# Mutational analysis of a nanobody designed against an XRE-family helix-turn-helix domain

The target is the XRE-family helix-turn-helix domain of a DNA-binding transcriptional regulator from Cyclobacteriaceae.

Target sequence: MNSKEQFGNKLTELRKGRNLTQVQLAERSGLDRPYISGIEQGKRNVSLEVIAKLAQALEIEIKTFFEE

Starting nanobody, numbered sequentially along the chain: QVQLVESGGGSVQAGGSLRLSCAASGSISSFDVVGWFRQAPGKEREGVAALLPEIDFEYYANSVKGRFTVSLDNAKNTVYLQMNSLKPEDTALYYCAASRDLFPFLLRAKEYAYWGQGTQVTVSA

This is the structural model for those sequences.
């Protein structure tokens, strides 16, 4: 599993843990739904700026993306 | 061609301290993640600490948390591992590693593309 797939799986886990759909996460983060779907499918590298937007939308600290 | 070179290893008695250095031939800030790994004889390589330089985020294995500190000196293009309160079980060959991609599990060696040759740390009882 490559780095993009690992991050995508982590995002899916965190999103579902908050009971959010991809559409709801998109609305909260200011990202579009196809972009979030691409991240979760492992098709995209994400910048730290994008990770910060996702963390804010999920109401978690950025470090949570990097904890096992 | 980027090279990582570790230094600062040596022998010390339990309770002592060592500081390891990882110097990069290119800019260390070009990496998204820098990590420290170790391998004791007959054991699998394990993650010790990681640093995300852009946000100064540090992550540690539970076995070293509170004793080890990772840091970056941009002016010297070097990442450090300060190892305090050393124990015999810290004896290992220590490696610096880096990646130009972000990934969630910072202590998983397979995610790192760039590796040094290692520096030996030996802690006597």
């Amino acid at each position: 599993m490559n780095s993009k797939e690992q991050f995508g799986n982590k995002l899916t886990e965190l999103r579902k843990g908050r009971n959010l759909t991809q559409v709801q996460l998109a609305e909260r983060s200011g990202l579009d739904r196809p972009y979030i779907s691409g991240i979760e499918q492992g098709k995209r590298n994400v910048s730290l700026e994008v990770i910060a937007k996702l963390a804010q939308a999920l109401e978690i600290e950025i470090k949570t993306f990097f904890e096992e | 061609q980027v090279q990582l070179v570790e230094s600062g290893g040596g022998s010390v008695q339990a309770g002592g301290s060592l500081r390891l250095s990882c110097a990069a031939s290119g800019s260390i800030s070009s990496f998204d993640v820098v990590g420290w790994f170790r391998q004791a004889p007959g054991k699998e390589r394990e993650g010790v600490a990681a640093l995300l330089p852009e946000i100064d985020f540090e992550y540690y294995a539970n076995s070293v948390k509170g004793r080890f500190t990772v840091s970056l000196d941009n002016a010297k293009n070097t990442v450090y591992l300060q190892m305090n309160s050393l124990k015999p079980e810290d004896t290992a060959l220590y490696y610096c590693a880096a990646s130009r991609d972000l990934f969630p599990f910072l202590l998983r060696a397979k995610e790192y593309a760039y590796w040094g040759q290692g520096t030996q740390v030996t802690v006597s009882a």

All structures, and all judgements of whether a mutation strengthens, weakens or preserves binding, are computed rather than measured.

Step 1. For the variant combining isoleucine 55 to valine in CDR2 with leucine 102 to serine in CDR3, binding to the target probably deteriorates. Both mutations shorten a hydrophobic side chain, but neither design can be placed reliably on the target, so contacts offer no explanation. The starting design remains the parent sequence, the one on which the next step builds.

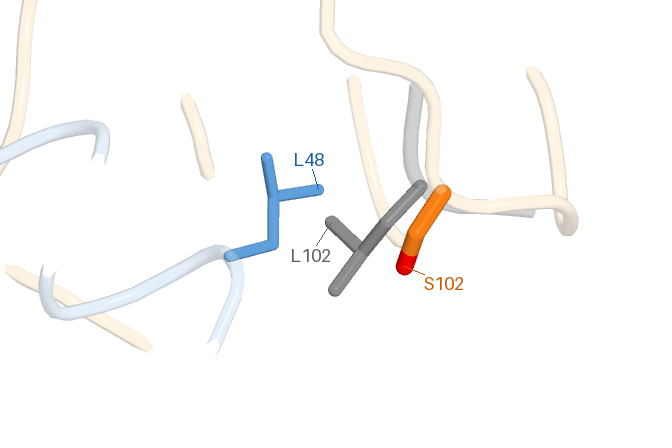
Leucine 102 to serine near target Leu48, with the old binder laid onto the new pose, the old side chain in gray, the new in orange and the target in blue. These views use one predicted model apiece and draw its polar contacts as dashes; the description keeps to bonds found in a majority of the models.

Step 2. Predicted binding after mutation of glutamate 111 to asparagine, in CDR3, is better than that of the parent sequence. The nanobody now adopts a credible pose, in which Asn111 forms a hydrogen bond to target Gln6. A short, neutral amide can both donate and accept hydrogen bonds, and may suit this polar helix surface better than a carboxylate. The mutation is carried forward.

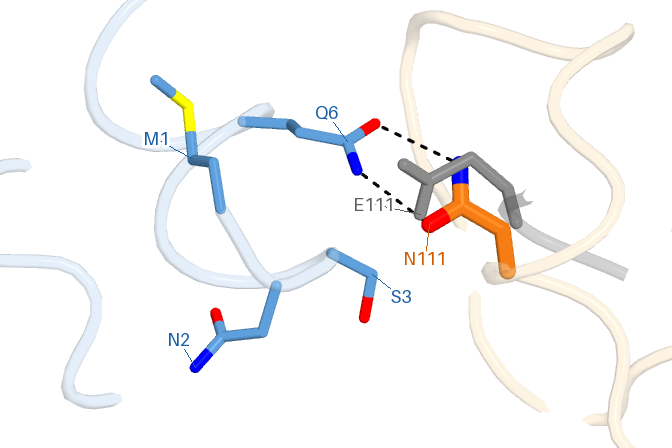
Glutamate 111 to asparagine, with target Met1, Asn2, Ser3 and Gln6.

Step 3. Relative to the parent sequence, mutating phenylalanine 103 to arginine and phenylalanine 105 to isoleucine is expected to make the interaction much weaker. In the parent, Phe103 rests against target Ser3, and Phe105 against target Gln6 and Glu68. Without these CDR3 rings the pose becomes uncertain, although the loss cannot be assigned to either mutation. Both are discarded.

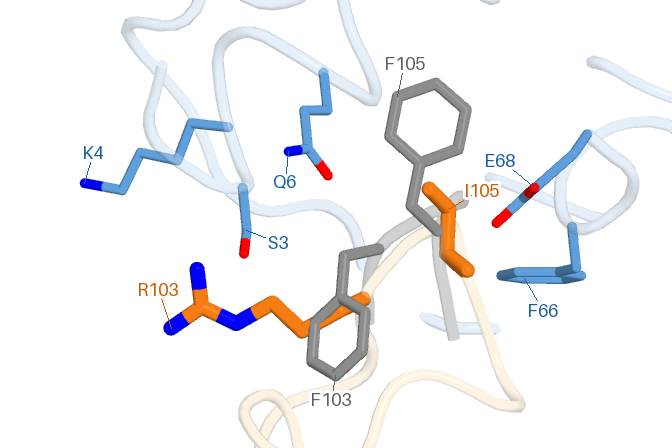
Phenylalanine 103 to arginine and phenylalanine 105 to isoleucine, with target Ser3, Gln6 and Glu68.

Step 4. With tyrosine 59 to lysine in CDR2 and arginine 108 to tyrosine in CDR3, binding probably improves. Tyr59 lies against target Glu68, whereas Lys59 only grazes it, though its charge may suit the acidic end of the target chain. Tyr108 keeps the arginine's faint contact with target Gln6 and also brushes Met1. Elsewhere, binder Ile55 gains packing against target Leu48 while binder Phe105 leaves Glu68, so a small shift in pose may contribute. The pair enters the parent sequence, with their separate effects unresolved.

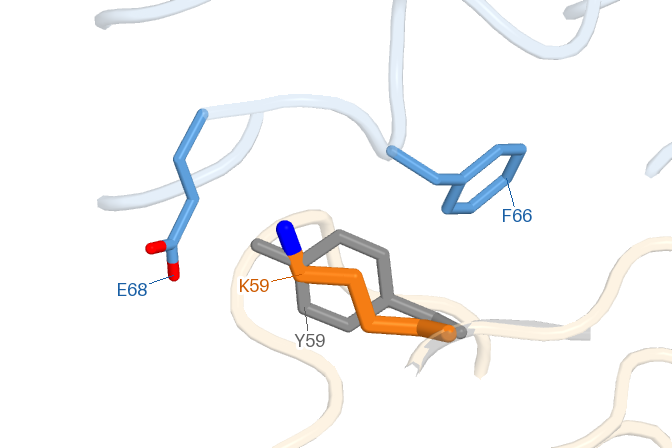
Tyrosine 59 to lysine, with target Phe66 and Glu68.

Step 5. Modelled binding after the CDR3 mutations aspartate 101 to alanine and leucine 102 to phenylalanine is better than that of the parent sequence. The contact partners are unchanged: binder position 101 skims target Asn45, and position 102 packs against target Leu48, Ile51 and Phe66. The larger ring may cover this hydrophobic patch more fully, or removing the neighbouring charge may make it easier to bury. Both mutations are retained.

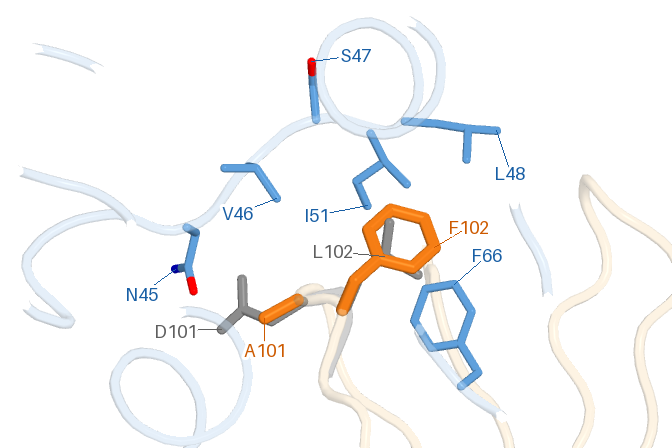
Aspartate 101 to alanine and leucine 102 to phenylalanine, with target Asn45, Leu48, Ile51 and Phe66.

Step 6. Relative to the parent sequence, phenylalanine 105 to tyrosine makes the predicted interaction neither stronger nor weaker. Either ring lies against target Gln6, and the added hydroxyl appears to be accommodated without benefit. The parent keeps Phe105.

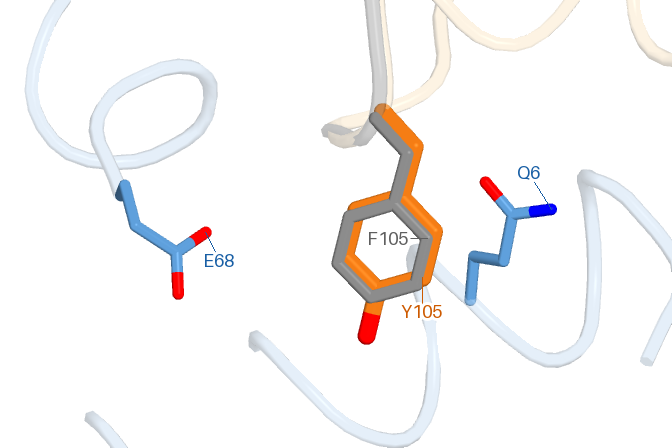
Phenylalanine 105 to tyrosine, with target Gln6 and Glu68.

Step 7. For the tyrosine 108 to asparagine variant, binding probably deteriorates. The shorter side chain still grazes target Gln6 but no longer reaches Met1. Tyrosine may usefully cover this edge of the interface, though such light contacts explain the result only in part. Tyr108 stays.

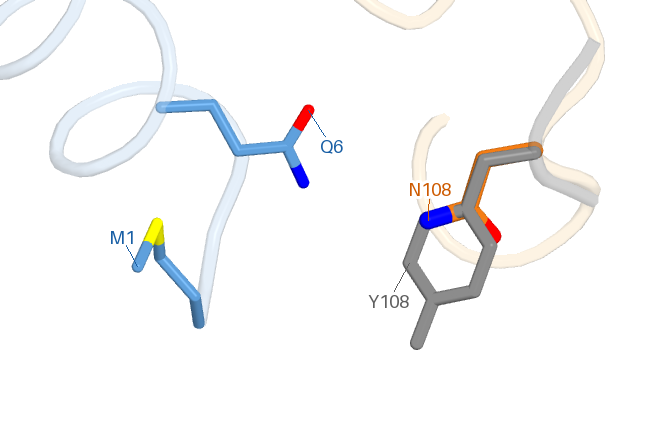
Tyrosine 108 to asparagine, with target Met1 and Gln6.

Step 8. Predicted binding after leucine 52 to lysine and tyrosine 108 to leucine is far worse than that of the parent sequence, and no dependable pose remains. In the parent, Leu52 of CDR2 packs against target Phe66, while Tyr108 is peripheral. Placing a charge against that aromatic ring is plausibly costly, but the previous step shows that position 108 can also matter. Neither mutation is kept.

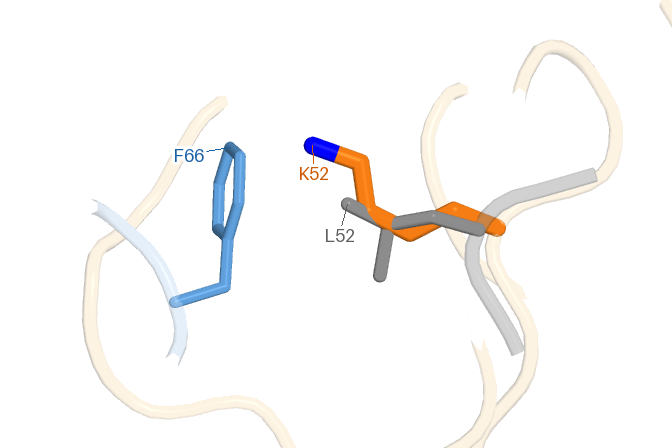
Leucine 52 to lysine beside target Phe66, with the variant laid onto the parent's pose.

Step 9. Compared with the parent sequence, phenylalanine 102 to tyrosine together with leucine 106 to isoleucine leaves the computed interaction about as strong. Tyr102 preserves the packing against target Leu48, Ile51 and Phe66, whereas Ile106 makes only glancing contact with Phe66, on which Leu106 rests. These conservative CDR3 replacements seem tolerated, although opposing effects could cancel. The parent is unchanged.

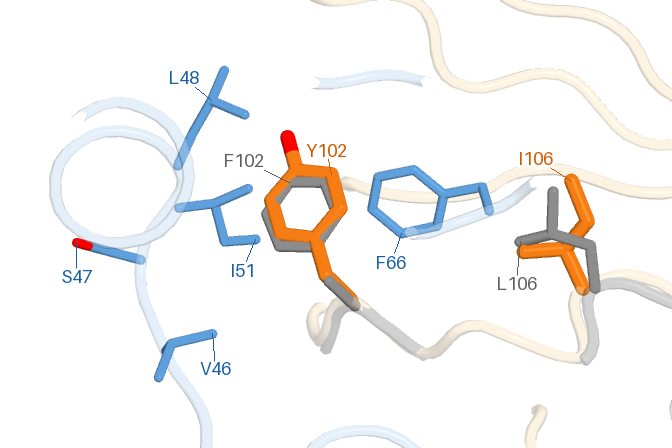
Phenylalanine 102 to tyrosine and leucine 106 to isoleucine, with target Leu48, Ile51 and Phe66.

Step 10. For the phenylalanine 105 to glutamate variant, binding probably deteriorates sharply. Glu105 still lies against target Gln6, so the contact partner does not explain the loss. Since tyrosine is tolerated here, the likely difficulty is the charge, which is costly to shield from water and may be repelled by nearby target Glu68. The mutation is rejected.

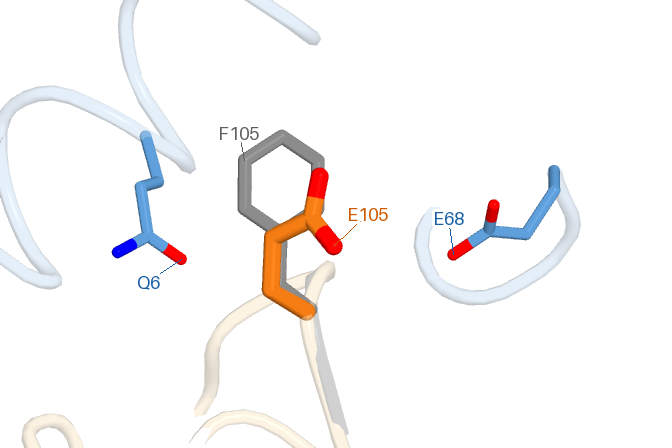
Phenylalanine 105 to glutamate, with target Gln6 and Glu68.

Step 11. Binding after glutamate 58 to threonine and proline 104 to alanine is predicted to be far worse than that of the parent sequence. Position 58, in CDR2, has no persistent target contact in either form. Pro104, in CDR3, sits against target Gln6, Phe7 and Lys10, while alanine reaches only Gln6. The backbone of binder Phe105 gains a hydrogen bond to Gln6, but binder Ile55 loses contact with target Phe66. The lost packing points to the proline mutation, without isolating it, and both are discarded.

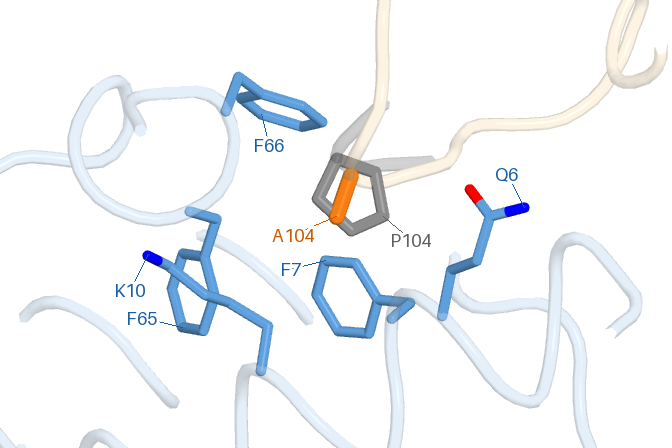
Proline 104 to alanine, with target Gln6, Phe7, Lys10 and Phe66.

Step 12. Relative to the parent sequence, phenylalanine 105 to tyrosine with leucine 106 to glutamate makes the modelled interaction much weaker. Tyr105 still meets target Gln6 and was neutral alone in step 6, which implicates Glu106. The glutamate stays against target Phe66, where a carboxylate is presumably a poor substitute for leucine. A new hydrogen bond from binder Lys59 to the Phe66 backbone does not compensate, and the variant is dropped.

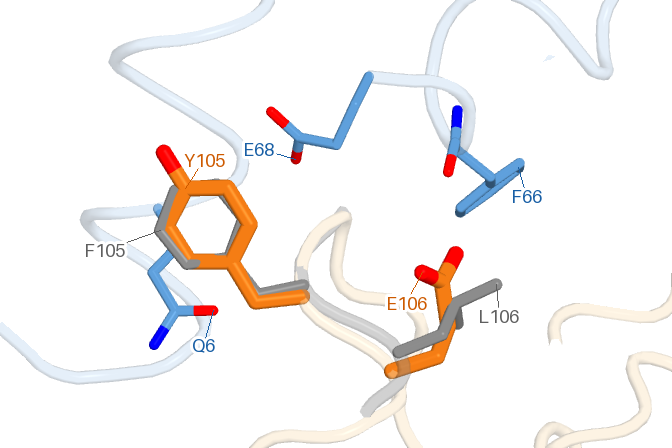
Phenylalanine 105 to tyrosine and leucine 106 to glutamate, with target Gln6, Phe66 and Glu68.

Step 13. With isoleucine 55 to valine and proline 104 to asparagine, binding probably deteriorates severely, and the nanobody can no longer be positioned with confidence. In the parent, Ile55 packs against target Leu48, Ile62 and Phe66, and Pro104 against target Gln6, Phe7 and Lys10. Shortening the first or making the second polar could each undermine the fit. The parent sequence stands.

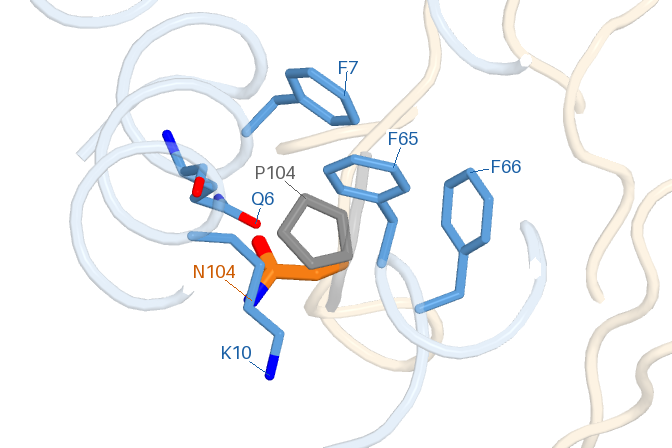
Proline 104 to asparagine, with target Gln6, Phe7, Lys10 and Phe66.

Step 14. Computed binding after proline 104 to isoleucine alone is far worse than that of the parent sequence. The pose that holds proline against target Gln6, Phe7 and Lys10 gives way to an uncertain one, so hydrophobicity is apparently insufficient. The compact ring probably both fits this helix surface and constrains the CDR3 backbone, which would also account for the alanine and asparagine variants. Pro104 is retained.

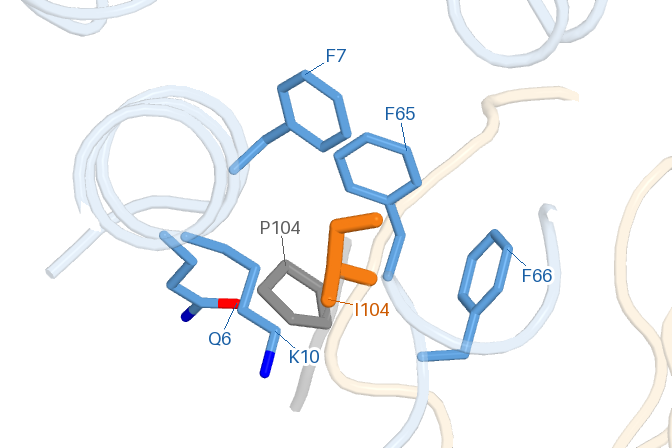
Proline 104 to isoleucine, with target Gln6, Phe7, Lys10 and Phe66.

Step 15. Against the parent sequence, phenylalanine 57 to glutamine with tyrosine 108 to phenylalanine is expected to weaken the interaction. Phe57, in CDR2, spans target Lys63, Phe66 and Glu67. Glutamine keeps Lys63 and Phe66 and adds a hydrogen bond to the Lys63 backbone, but loses Glu67. Phe108 brushes target Met1 and Gln6 as tyrosine does. The broad ring at 57 may be worth more than the hydrogen bond, though the missing hydroxyl at 108 could contribute. Neither mutation is adopted.

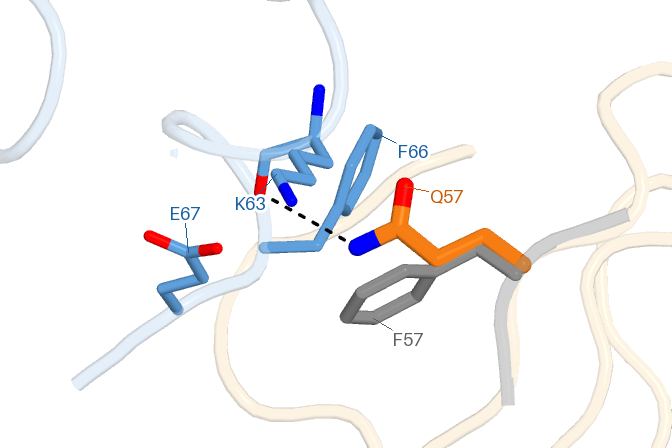
Phenylalanine 57 to glutamine, with target Lys63, Phe66 and Glu67.

Step 16. For the phenylalanine 105 to leucine variant, binding probably persists essentially unchanged. Leucine also rests on target Gln6. Together with the tyrosine and glutamate results, this suggests that the position needs uncharged bulk but not necessarily a ring. The parent keeps Phe105.

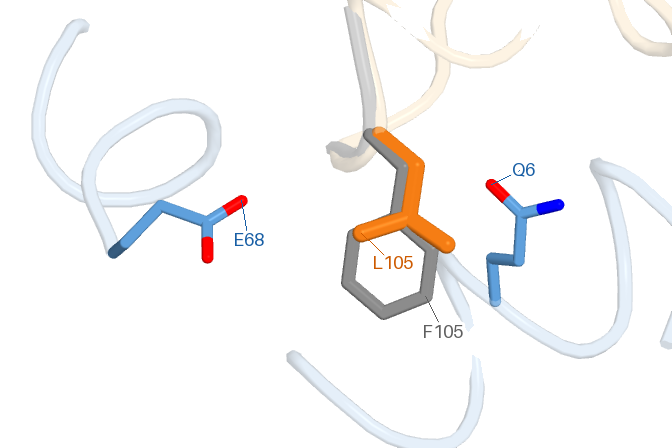
Phenylalanine 105 to leucine, with target Gln6 and Glu68.

Step 17. Predicted binding after phenylalanine 102 to serine and asparagine 111 to glutamate is far worse than that of the parent sequence, with no reliable pose. Serine is too small and polar to replace the ring against target Leu48, Ile51 and Phe66. Glutamate reverses step 2, removing the asparagine that packs against target Ser3 and hydrogen-bonds to Gln6. Either mutation could be damaging, and both are discarded.

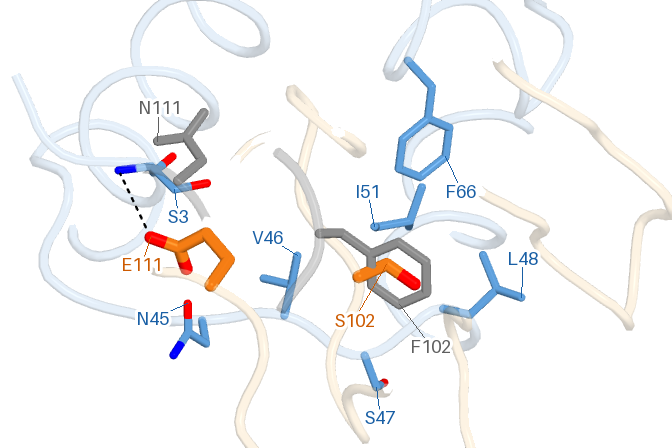
Phenylalanine 102 to serine and asparagine 111 to glutamate, with target Ser3, Leu48, Ile51 and Phe66.

The best design is therefore the parent sequence established in step 5, carrying Lys59, Ala101, Phe102, Tyr108 and Asn111. It is predicted to bind far better than the starting design, although its modelled interface is only moderately confident.

Final sequence: QVQLVESGGGSVQAGGSLRLSCAASGSISSFDVVGWFRQAPGKEREGVAALLPEIDFEKYANSVKGRFTVSLDNAKNTVYLQMNSLKPEDTALYYCAASRAFFPFLLYAKNYAYWGQGTQVTVSA

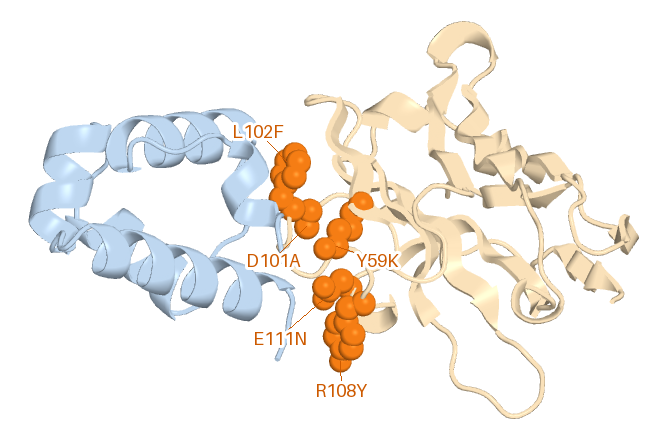
The final complex, with the target in pale blue, the binder in pale orange and side chains that differ from the start as orange spheres.

The predictions favor a binder that covers the target's hydrophobic patch of Leu48, Ile51, Ile62 and Phe66 with nonpolar side chains. Binder Leu52, Ile55, Phe57, Phe102 and Leu106 all converge on Phe66, while binder Glu54 lies against Leu48. Position 102 appears to suit an aromatic ring, and position 106 an aliphatic chain. The case for keeping Leu52, Ile55 and Phe57 rests on their contacts and on paired mutations.

Along the target's N-terminal helix, the predictions favor proline at binder position 104, against Gln6, Phe7 and Lys10, and asparagine at 111, hydrogen-bonded to Gln6. Position 105 accepts phenylalanine, tyrosine or leucine. Phe103 covers target Ser3 but is never tested alone, and at the edge Tyr108 is preferred to asparagine.

The predictions disfavor replacing Pro104, placing glutamate at 105, 106 or 111, and putting charged or small polar side chains on the hydrophobic patch. Variants that gain a hydrogen bond while giving up nonpolar packing are also predicted to bind less well.